The target is a bacterial YdhG-like domain-containing protein, or possibly one domain of it: MKELDHPLKKEVEVVRRLILGVDPEIREGIKWNAPSFRTTEHFATFNLRAKDRIRLILHFGAKVKATAKEGIEVADPSGLLEWLARDRCLVSFSDKNDVEAKRGALEAVIREWMRWV

The starting design is a helical minibinder of 71 residues: HIDLKEIIRENKTPSPAQRALAFELLRKSGSAREAADAFRAEAEKQGGDGFDQLQTDFLIADREIRRLRNQ

Backbone model:
């Protein structure tokens, strides 16, 4: 993976390692010109346009998009997910402390999201 | 604050033809959300990552625009 030119690149690396640690089947790649994570399909992709925060987009592969519109259930007891659309969620991190505070919740929602990939 | 045309210009995933269409769809739209909906429709028809990423970028921009207006 190329060196990131982002003010929060160390925090991006922490989130990367956290996602990869959720399940041994997760592979890293590039989607939307940013680090992305997949099994069969990509399901989580960084959005690094903003320089004062890290955004991670949870999304589905093409074949799951139709079912995502019908009411997918993803357990999110801590309210980590901000739904952009029925098939896309935004997770934001403002700094290192925010990443650490959200670590357990992120791990849990990634596992839930993967059920629908 | 938020320059929607710049979001399209900076996005390298769409092909040149897709980018040209994205500008046209934005010009016809009255909001970032309307543009995002148009981009989603194109992604569903044609596949590929270009309009898919643009949809997501514009959904984020819509939330940010709404947040700034509420301040």
């Amino acid at each position: 993976m190329k060196e990131l030119d982002h003010p929060l690149k160390k925090e991006v690396e922490v989130v990367r390692r956290l996602i990869l640690g959720v399940d041994p089947e997760i592979r890293e790649g590039i989607k939307w010109n940013a680090p992305s994570f997949r099994t069969t399909e990509h399901f989580a992709t960084f959005n690094l346009r903003a320089k004062d925060r890290i955004r991670l987009i949870l999304h589905f592969g093409a074949k799951v998009k139709a079912t995502a519109k019908e009411g997918i259930e993803v357990a999110d007891p801590s309210g980590l997910l901000e739904w952009l659309a029925r098939d896309r969620c935004l997770v934001s991190f403002s700094d290192k402390n925010d990443v650490e505070a959200k670590r357990g919740a992120l791990e849990a929602v990634i596992r839930e999201w993967m059920r629908w990939v | 604050h938020i320059d929607l045309k710049e979001i399209i210009r900076e996005n390298k995933t769409p092909s040149p033809a897709q980018r040209a269409l994205a500008f046209e769809l934005l010009r016809k739209s009255g909001s970032a959300r309307e543009a995002a909906d148009a981009f989603r429709a194109e992604a569903e028809k044609q596949g590929g990552d270009g309009f898919d990423q643009l949809q997501t970028d514009f959904l984020i921009a819509d939330r940010e625009i709404r947040r700034l207006r509420n301040q």

The target site comprises strand residues I30, K31, N47, R55, I57, E82, W83, L84, A85 and R88, and loop residues W32, N33, R49 and D87. The binder meets it mainly with helix 4. All structures and binding outcomes here come from computer prediction, not from laboratory measurement.

Substitutions are always in the binder. Each mutant is built on and compared with the reference, the best design so far, which at first is the starting design.

## Positions 13 and 38

What does T13N+A38K do, in the loop after helix 1 and in helix 3? The mutant is expected to bind about as well as the reference and is not kept. N13, like threonine, only grazes target W32 and N33, and neither residue at 38 steadily reaches the target.

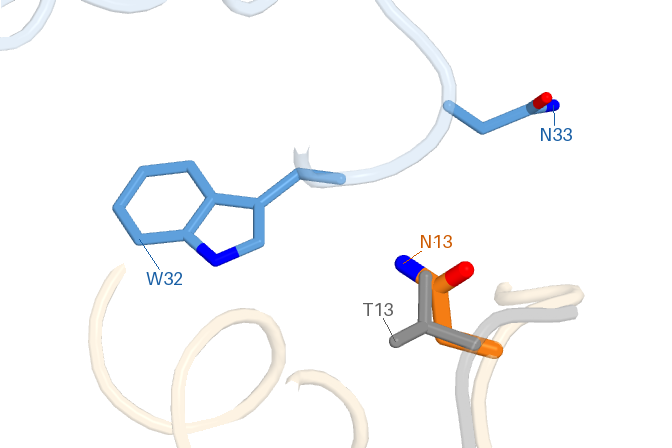
T13N beside target W32 and N33, with the old side chain gray, the new one orange and target residues blue. These views use one predicted model apiece and draw its polar contacts as dashes; some don't hold up in repeat predictions, and the text doesn't count them.

## Positions 40 and 63

How does R40E+R63H, in helices 3 and 4, fare? Predicted binding is essentially unchanged, so the reference stays. R40 paired with target D87 but also sat near the like charge of target R88, so losing both contacts may balance out. H63 still lies against target E82 and L84, with a hydrogen bond to E82 replacing the salt bridge.

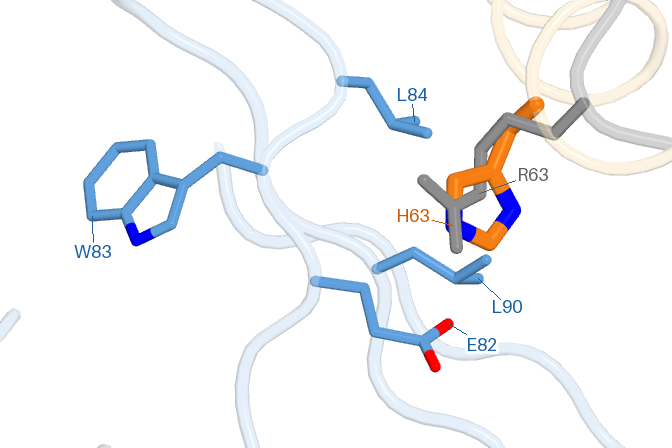
R63H with target E82, W83, L84 and L90.

## Positions 10, 12 and 63

What follows from E10D+K12Y+R63K? This is expected to be a comparable binder, and the reference stands. D10 in helix 1 keeps the salt bridge to target R49, while Y12 loses a faint touch on target N33. K63 rests on target E82 and L84 without arginine's salt bridge, suggesting that this charge pair is dispensable.

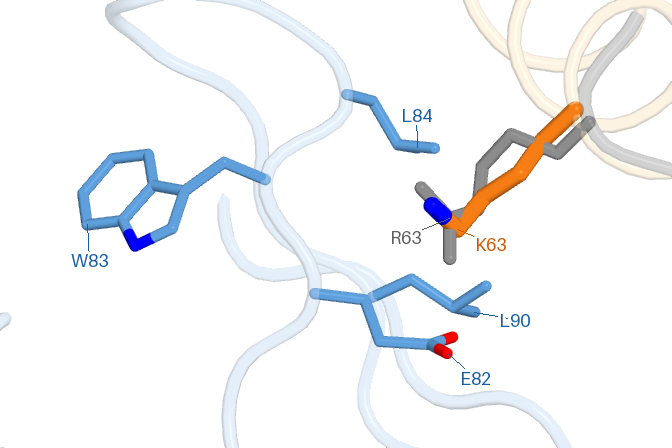
R63K with target E82, W83, L84 and L90.

## Positions 10 and 56

And E10A+T56K, in helices 1 and 4? It is expected to be a far weaker binder and is discarded. No reliable complex emerges, so its contacts are unknown. Alanine cannot maintain E10's salt bridge to target R49. T56 sat against target W32 and I57 and hydrogen-bonded to target R88, a plausibly poor setting for a long, positive lysine. Either substitution could be responsible.

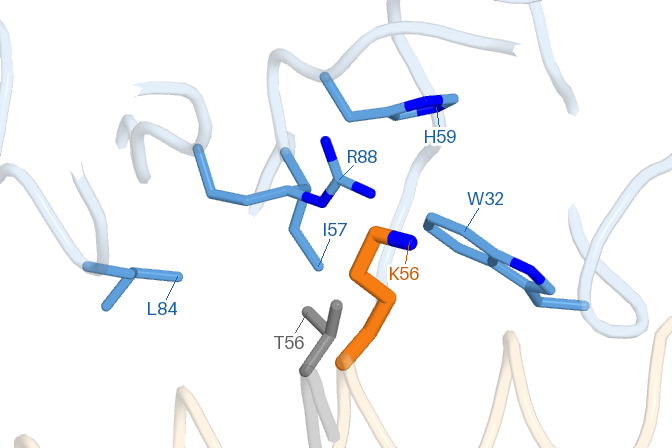
T56K with target W32, I57, H59, L84 and R88.

## Positions 7 and 10

What if helix 1 gets shorter side chains, with I7V+E10D? Expected binding stays level, and neither is adopted. V7 still leans on target R49 and D10 still pairs with its charge, so each residue does its old job with one carbon fewer.

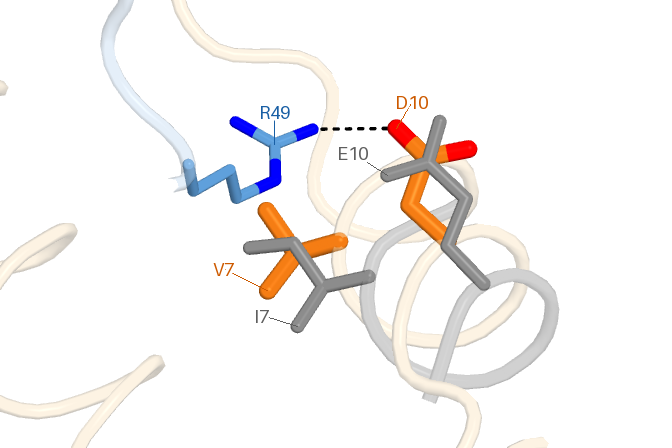
E10D and I7V with target R49.

## Positions 40, 53 and 64

How do the more hydrophobic residues of R40L+Q53L+E64Y fare? The mutant is expected to be a weaker binder and is dropped. L40 gives up target D87 and only brushes target K65. L53 still packs against target W32 but cannot hydrogen-bond to its backbone as glutamine did. Y64 trades a salt bridge with target R55 for a glancing touch. Since E40 was tolerated, the polar losses on helix 4 are the likelier cause.

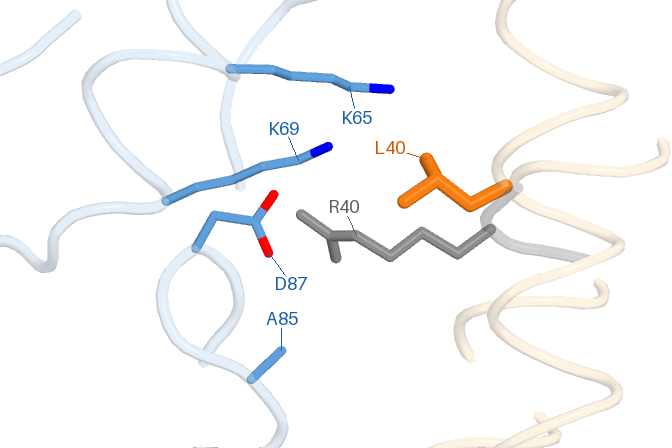
R40L with target K65, K69, A85 and D87.

## Positions 10 and 55

What about E10Y+Q55L, in helices 1 and 4? Predicted binding hardly moves, and the reference remains. Y10 loses the salt bridge to target R49, while L55 packs against target R88, which glutamine only skimmed. Unless these effects cancel, E10's charge matters little, pointing to T56K as the earlier problem.

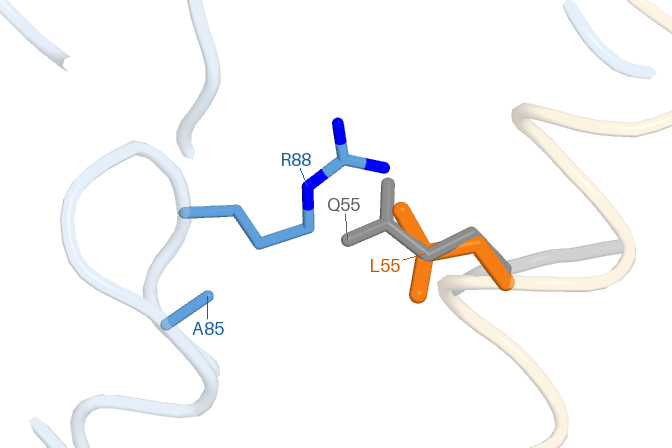
Q55L with target A85 and R88.

## Positions 13, 40 and 63

Does T13N+R40K+R63L make a difference? It is expected to be an equivalent binder and is set aside. N13 again grazes target W32 and N33, and K40 has no lasting contact. L63 packs against target E82 but no longer L84. Binder R67 takes over the salt bridge to E82, perhaps cushioning the change.

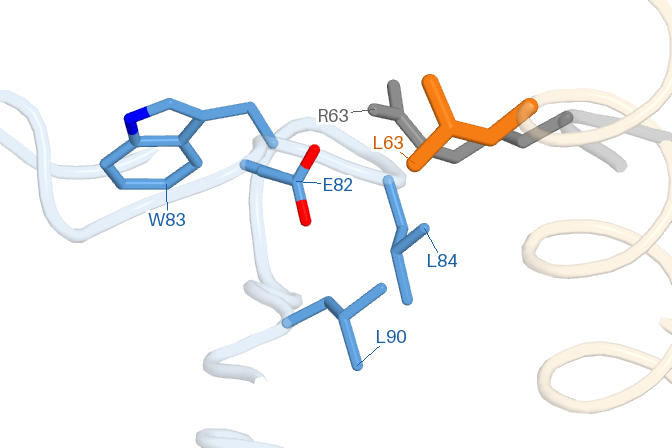
R63L with target E82, W83, L84 and L90.

## Positions 12, 60 and 63

What comes of K12N+I60L+R63I? The prediction is for similar binding, so nothing is carried forward. N12, like lysine, hardly meets target N33. L60 keeps isoleucine's contacts with target N47, R55 and L84 and adds I57 and L90. I63 covers target E82 and L84, with binder R67 again supplying the salt bridge. The broader packing brings no evident benefit.

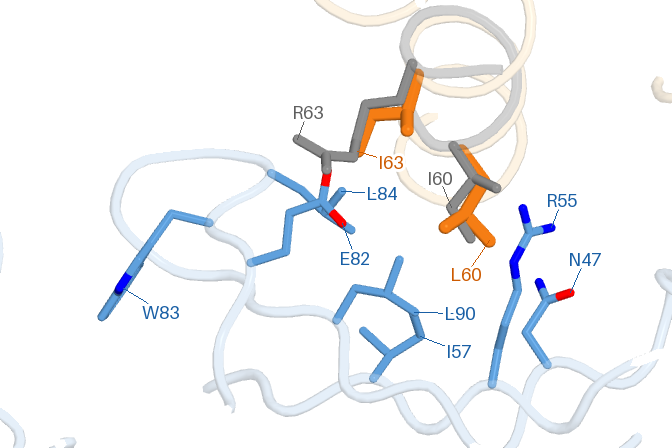
I60L and R63I with target N47, R55, I57, E82, W83, L84 and L90.

## Positions 56 and 63

How does helix 4 take T56G+R63Y? The mutant is expected to bind much like the reference, which stays. G56 abandons target W32 and I57 and loses the hydrogen bond to target R88. However, binder Q55 now hydrogen-bonds to R88, binder I60 shifts from target L84 to I57, and Y63 spreads over target E82, L84 and L90. These neighbors may compensate.

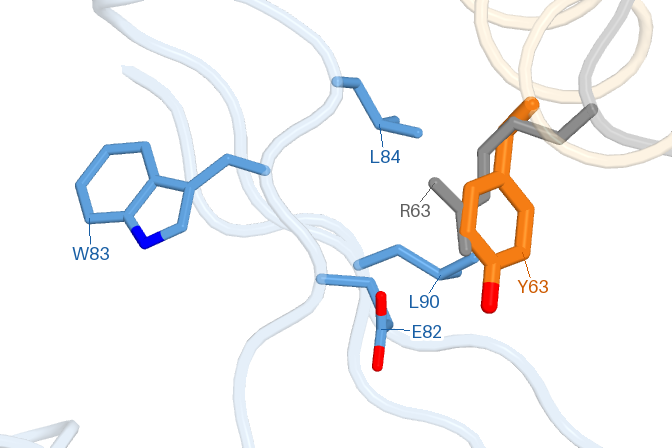
R63Y with target E82, W83, L84 and L90.

## Positions 1 and 40

What does H1Q+R40E do? Expected binding is again about the same, and the mutant is not kept. The first residue has no stable target contact in either form. E40 swaps arginine's partner, target D87, for a salt bridge with target K69, so this spot seems to accommodate either charge.

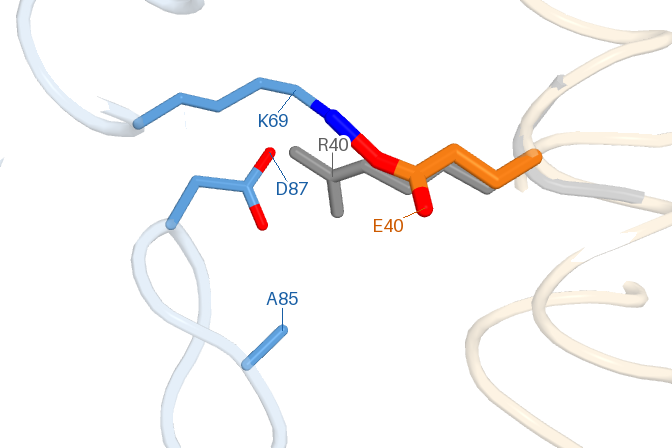
R40E with target K69, A85 and D87.

## Positions 7, 44 and 59

How does I7T+E44V+L59I, spread over helices 1, 3 and 4, compare? It is expected to be a weaker binder and is rejected. T7 largely loses the packing on target R49, position 44 stays clear of the target, and I59 still meets target L84. Binder T56 also slips from target W32 toward R88. The lost packing may matter, but no substitution is isolated.

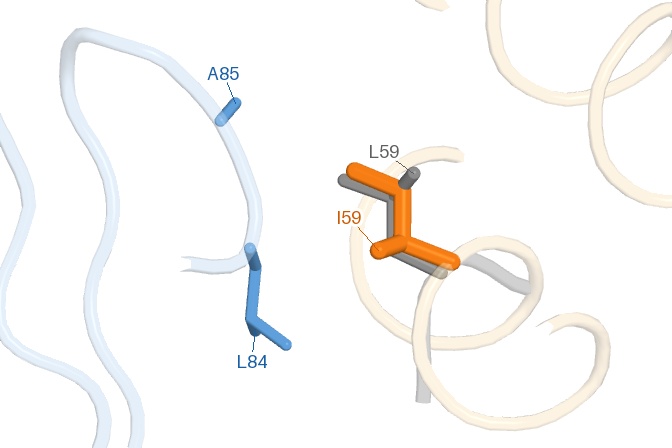
L59I with target L84 and A85.

## Positions 52 and 59

What happens with D52R+L59N on helix 4? A much weaker binder is expected, and the reference holds. The mutant finds no dependable placement on the target. D52 formed a salt bridge with target R88, which arginine would probably repel, and polar asparagine is a poor stand-in for the leucine against target L84. Both could contribute.

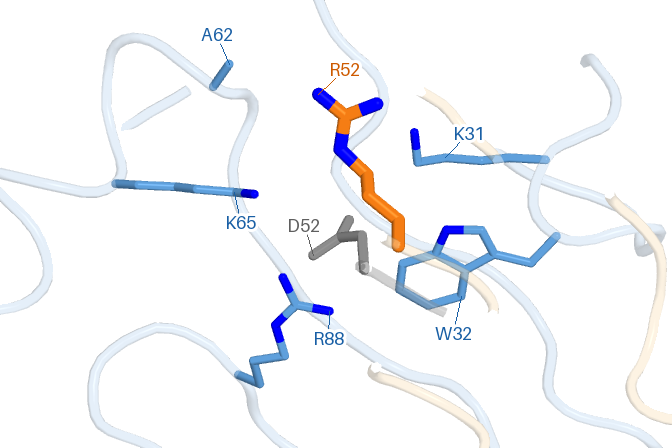
D52R, laid onto the earlier design's pose, with target K31, W32, A62, K65 and R88.

## Positions 52 and 56

And D52E+T56I, a turn apart on helix 4? This mutant is expected to be a stronger binder and becomes the reference. The longer E52 leaves target R88 to form a salt bridge with target K31, and it both packs against and hydrogen-bonds to target W32. I56 gives up threonine's hydrogen bond but packs against target W32, I57 and R88. Binder I60 loses target L84. A closer fit around the tryptophan probably explains the gain, though the credit cannot be divided.

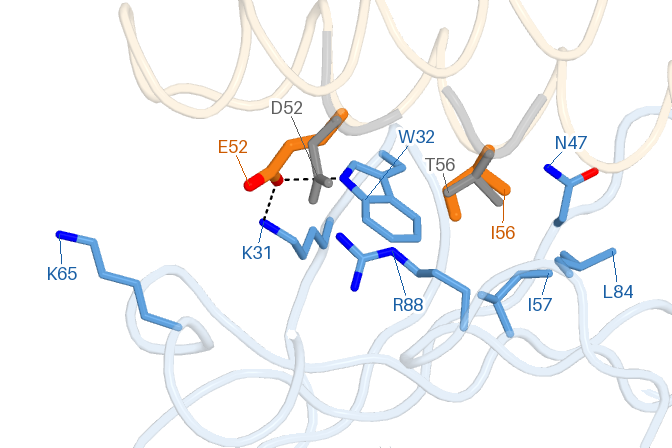
T56I and D52E with target K31, W32, N47, I57, K65, L84 and R88.

## Positions 49 and 55

What does D49E+Q55E do on the same helix? It is expected to be a stronger binder, and both substitutions carry forward. E49 exchanges aspartate's salt bridge with target K31 for packing against it, while retaining the packing and backbone hydrogen bond with target W32. E55 turns a faint contact with target R88 into a salt bridge, plausibly filling the role that position 52 vacated.

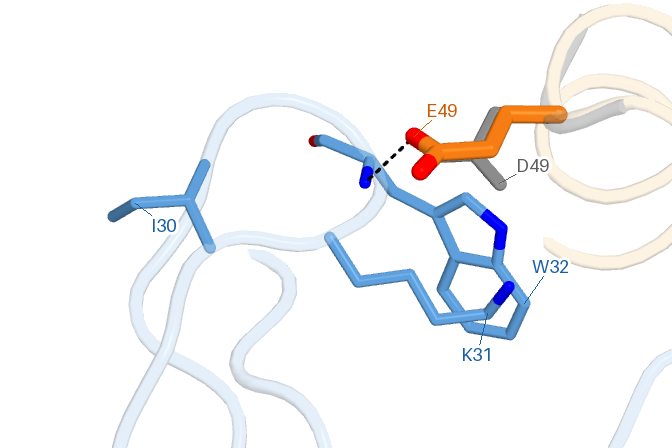
D49E with target I30, K31 and W32.

## Positions 12, 13 and 14

How does the loop respond to K12S+T13N+P14L? The result is expected to be a stronger binder and takes over as the reference. Small, polar S12 hydrogen-bonds to target N33, where lysine had no steady contact. N13 retains the hydrogen bond to N33 that T13 had acquired by this stage. Position 14 stays off the target, though removing proline may let the loop adjust. T13N appeared in level mutants earlier, so its partners are the likelier contributors.

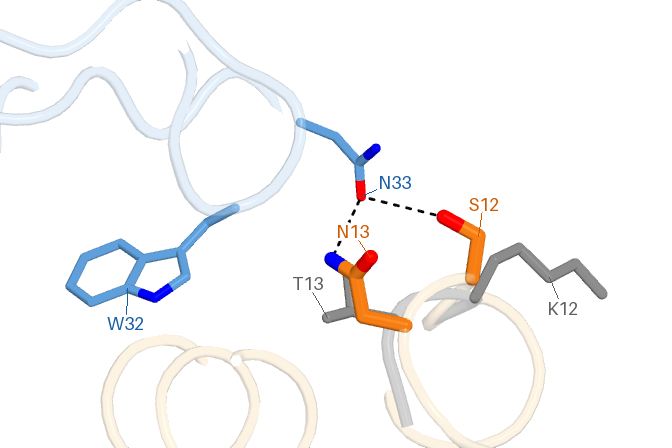
T13N and K12S with target W32 and N33.

## Positions 44 and 49

What about E44Y+E49R, in helices 3 and 4? This is expected to be a weaker binder and is not adopted. Y44, at a position previously out of contact, just brushes target A62, K63 and V64. Binder R49 loses the packing on target K31 and the hydrogen bond to target W32's backbone, hardly touching W32 at all. Repulsion from K31 is a reasonable inference.

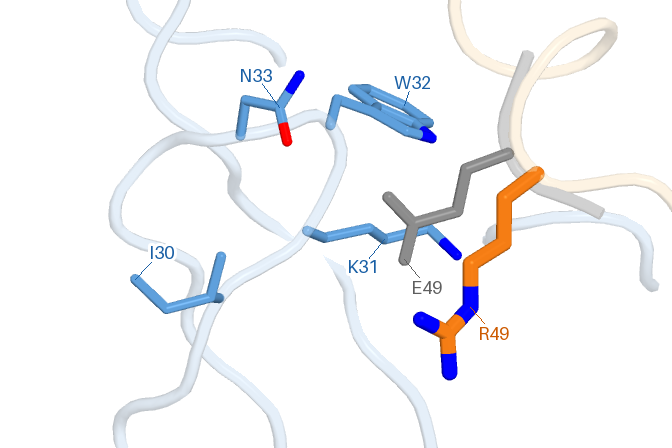
E49R with target I30, K31, W32 and N33.

## Positions 49 and 52

How does E49F+E52A fare? It is expected to be a far weaker binder, leaving the reference in place. F49 packs against target K31 and W32 but lacks the backbone hydrogen bond. A52 loses the salt bridge to K31 and nearly all contact with W32. Farther away, binder N13 releases target N33 and binder E64 releases target R55. Hydrophobic packing alone apparently cannot replace these glutamates.

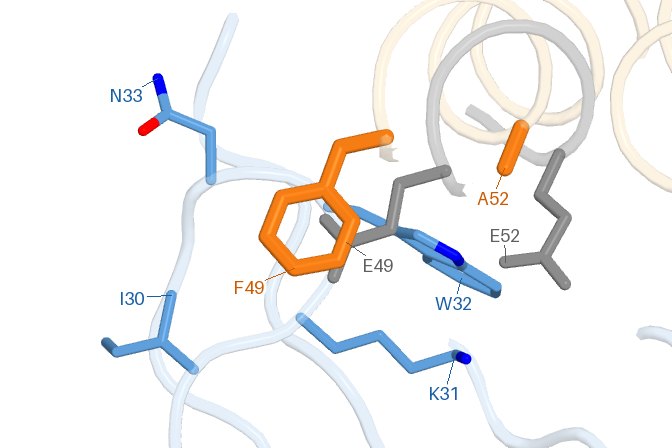
E49F and E52A with target I30, K31, W32 and N33.

## Positions 40, 49 and 60

What follows from R40Q+E49D+I60L? Predicted binding is much weaker, and the mutant is discarded. Q40 gives up target D87, D49 regains its salt bridge with target K31, and L60 adds packing on target L84 and L90. These local changes do not explain so large a drop, and I60L was tolerated before. The trouble may be indirect: binder R63 now sits near the like charge of target R55, while binder E64 loses its salt bridge to that arginine.

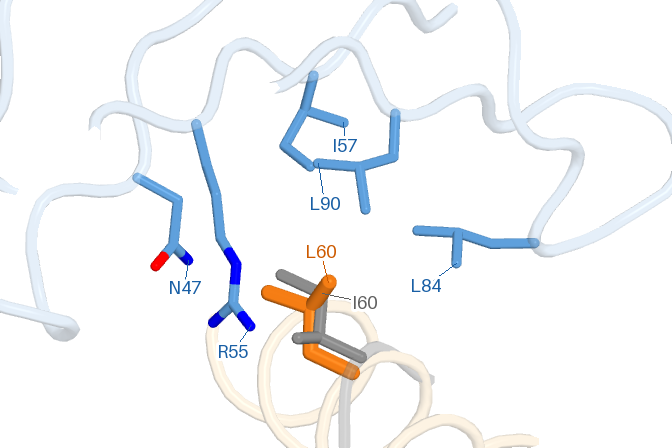
I60L with target N47, R55, I57, L84 and L90.

## What the target wants

The best design carries K12S+T13N+P14L+D49E+D52E+Q55E+T56I. Its interface is confidently modelled, and it is expected to be a far stronger binder than the starting design.

Its sequence is: HIDLKEIIRENSNLSPAQRALAFELLRKSGSAREAADAFRAEAEKQGGEGFEQLEIDFLIADREIRRLRNQ

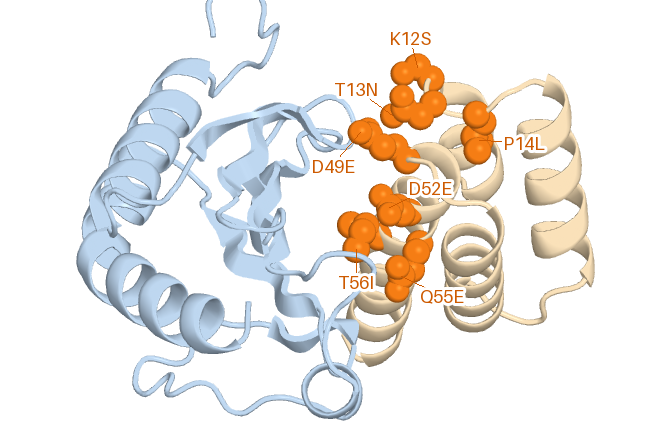
The whole final complex, with the target pale blue, the binder pale orange and side chains that differ from the start as orange spheres.

The predictions favor a helix 4 that surrounds target W32 and offers acidic side chains to the nearby basic residues. That means glutamates at binder 49 and 52 for target K31 and W32, at 55 for target R88, and at 64 for target R55. Binder Q53 hydrogen-bonds to the backbone of W32, and binder D57, never varied, to target N47. Between these polar groups, hydrophobic I56, L59 and I60 cover the patch around target W32, I57 and L84.

Outside that helix, the predictions favor small polar residues at binder 12 and 13 for target N33, and isoleucine or valine at 7 against target R49. Binder positions 10, 40 and 63 accept varied side chains.

They disfavor positive charge at binder 49, 52 or 56, polar replacements at 7 or 59, and loss of the polar contacts at 49, 52, 53 or 64. Because substitutions always came in groups, these preferences are inferences about each position.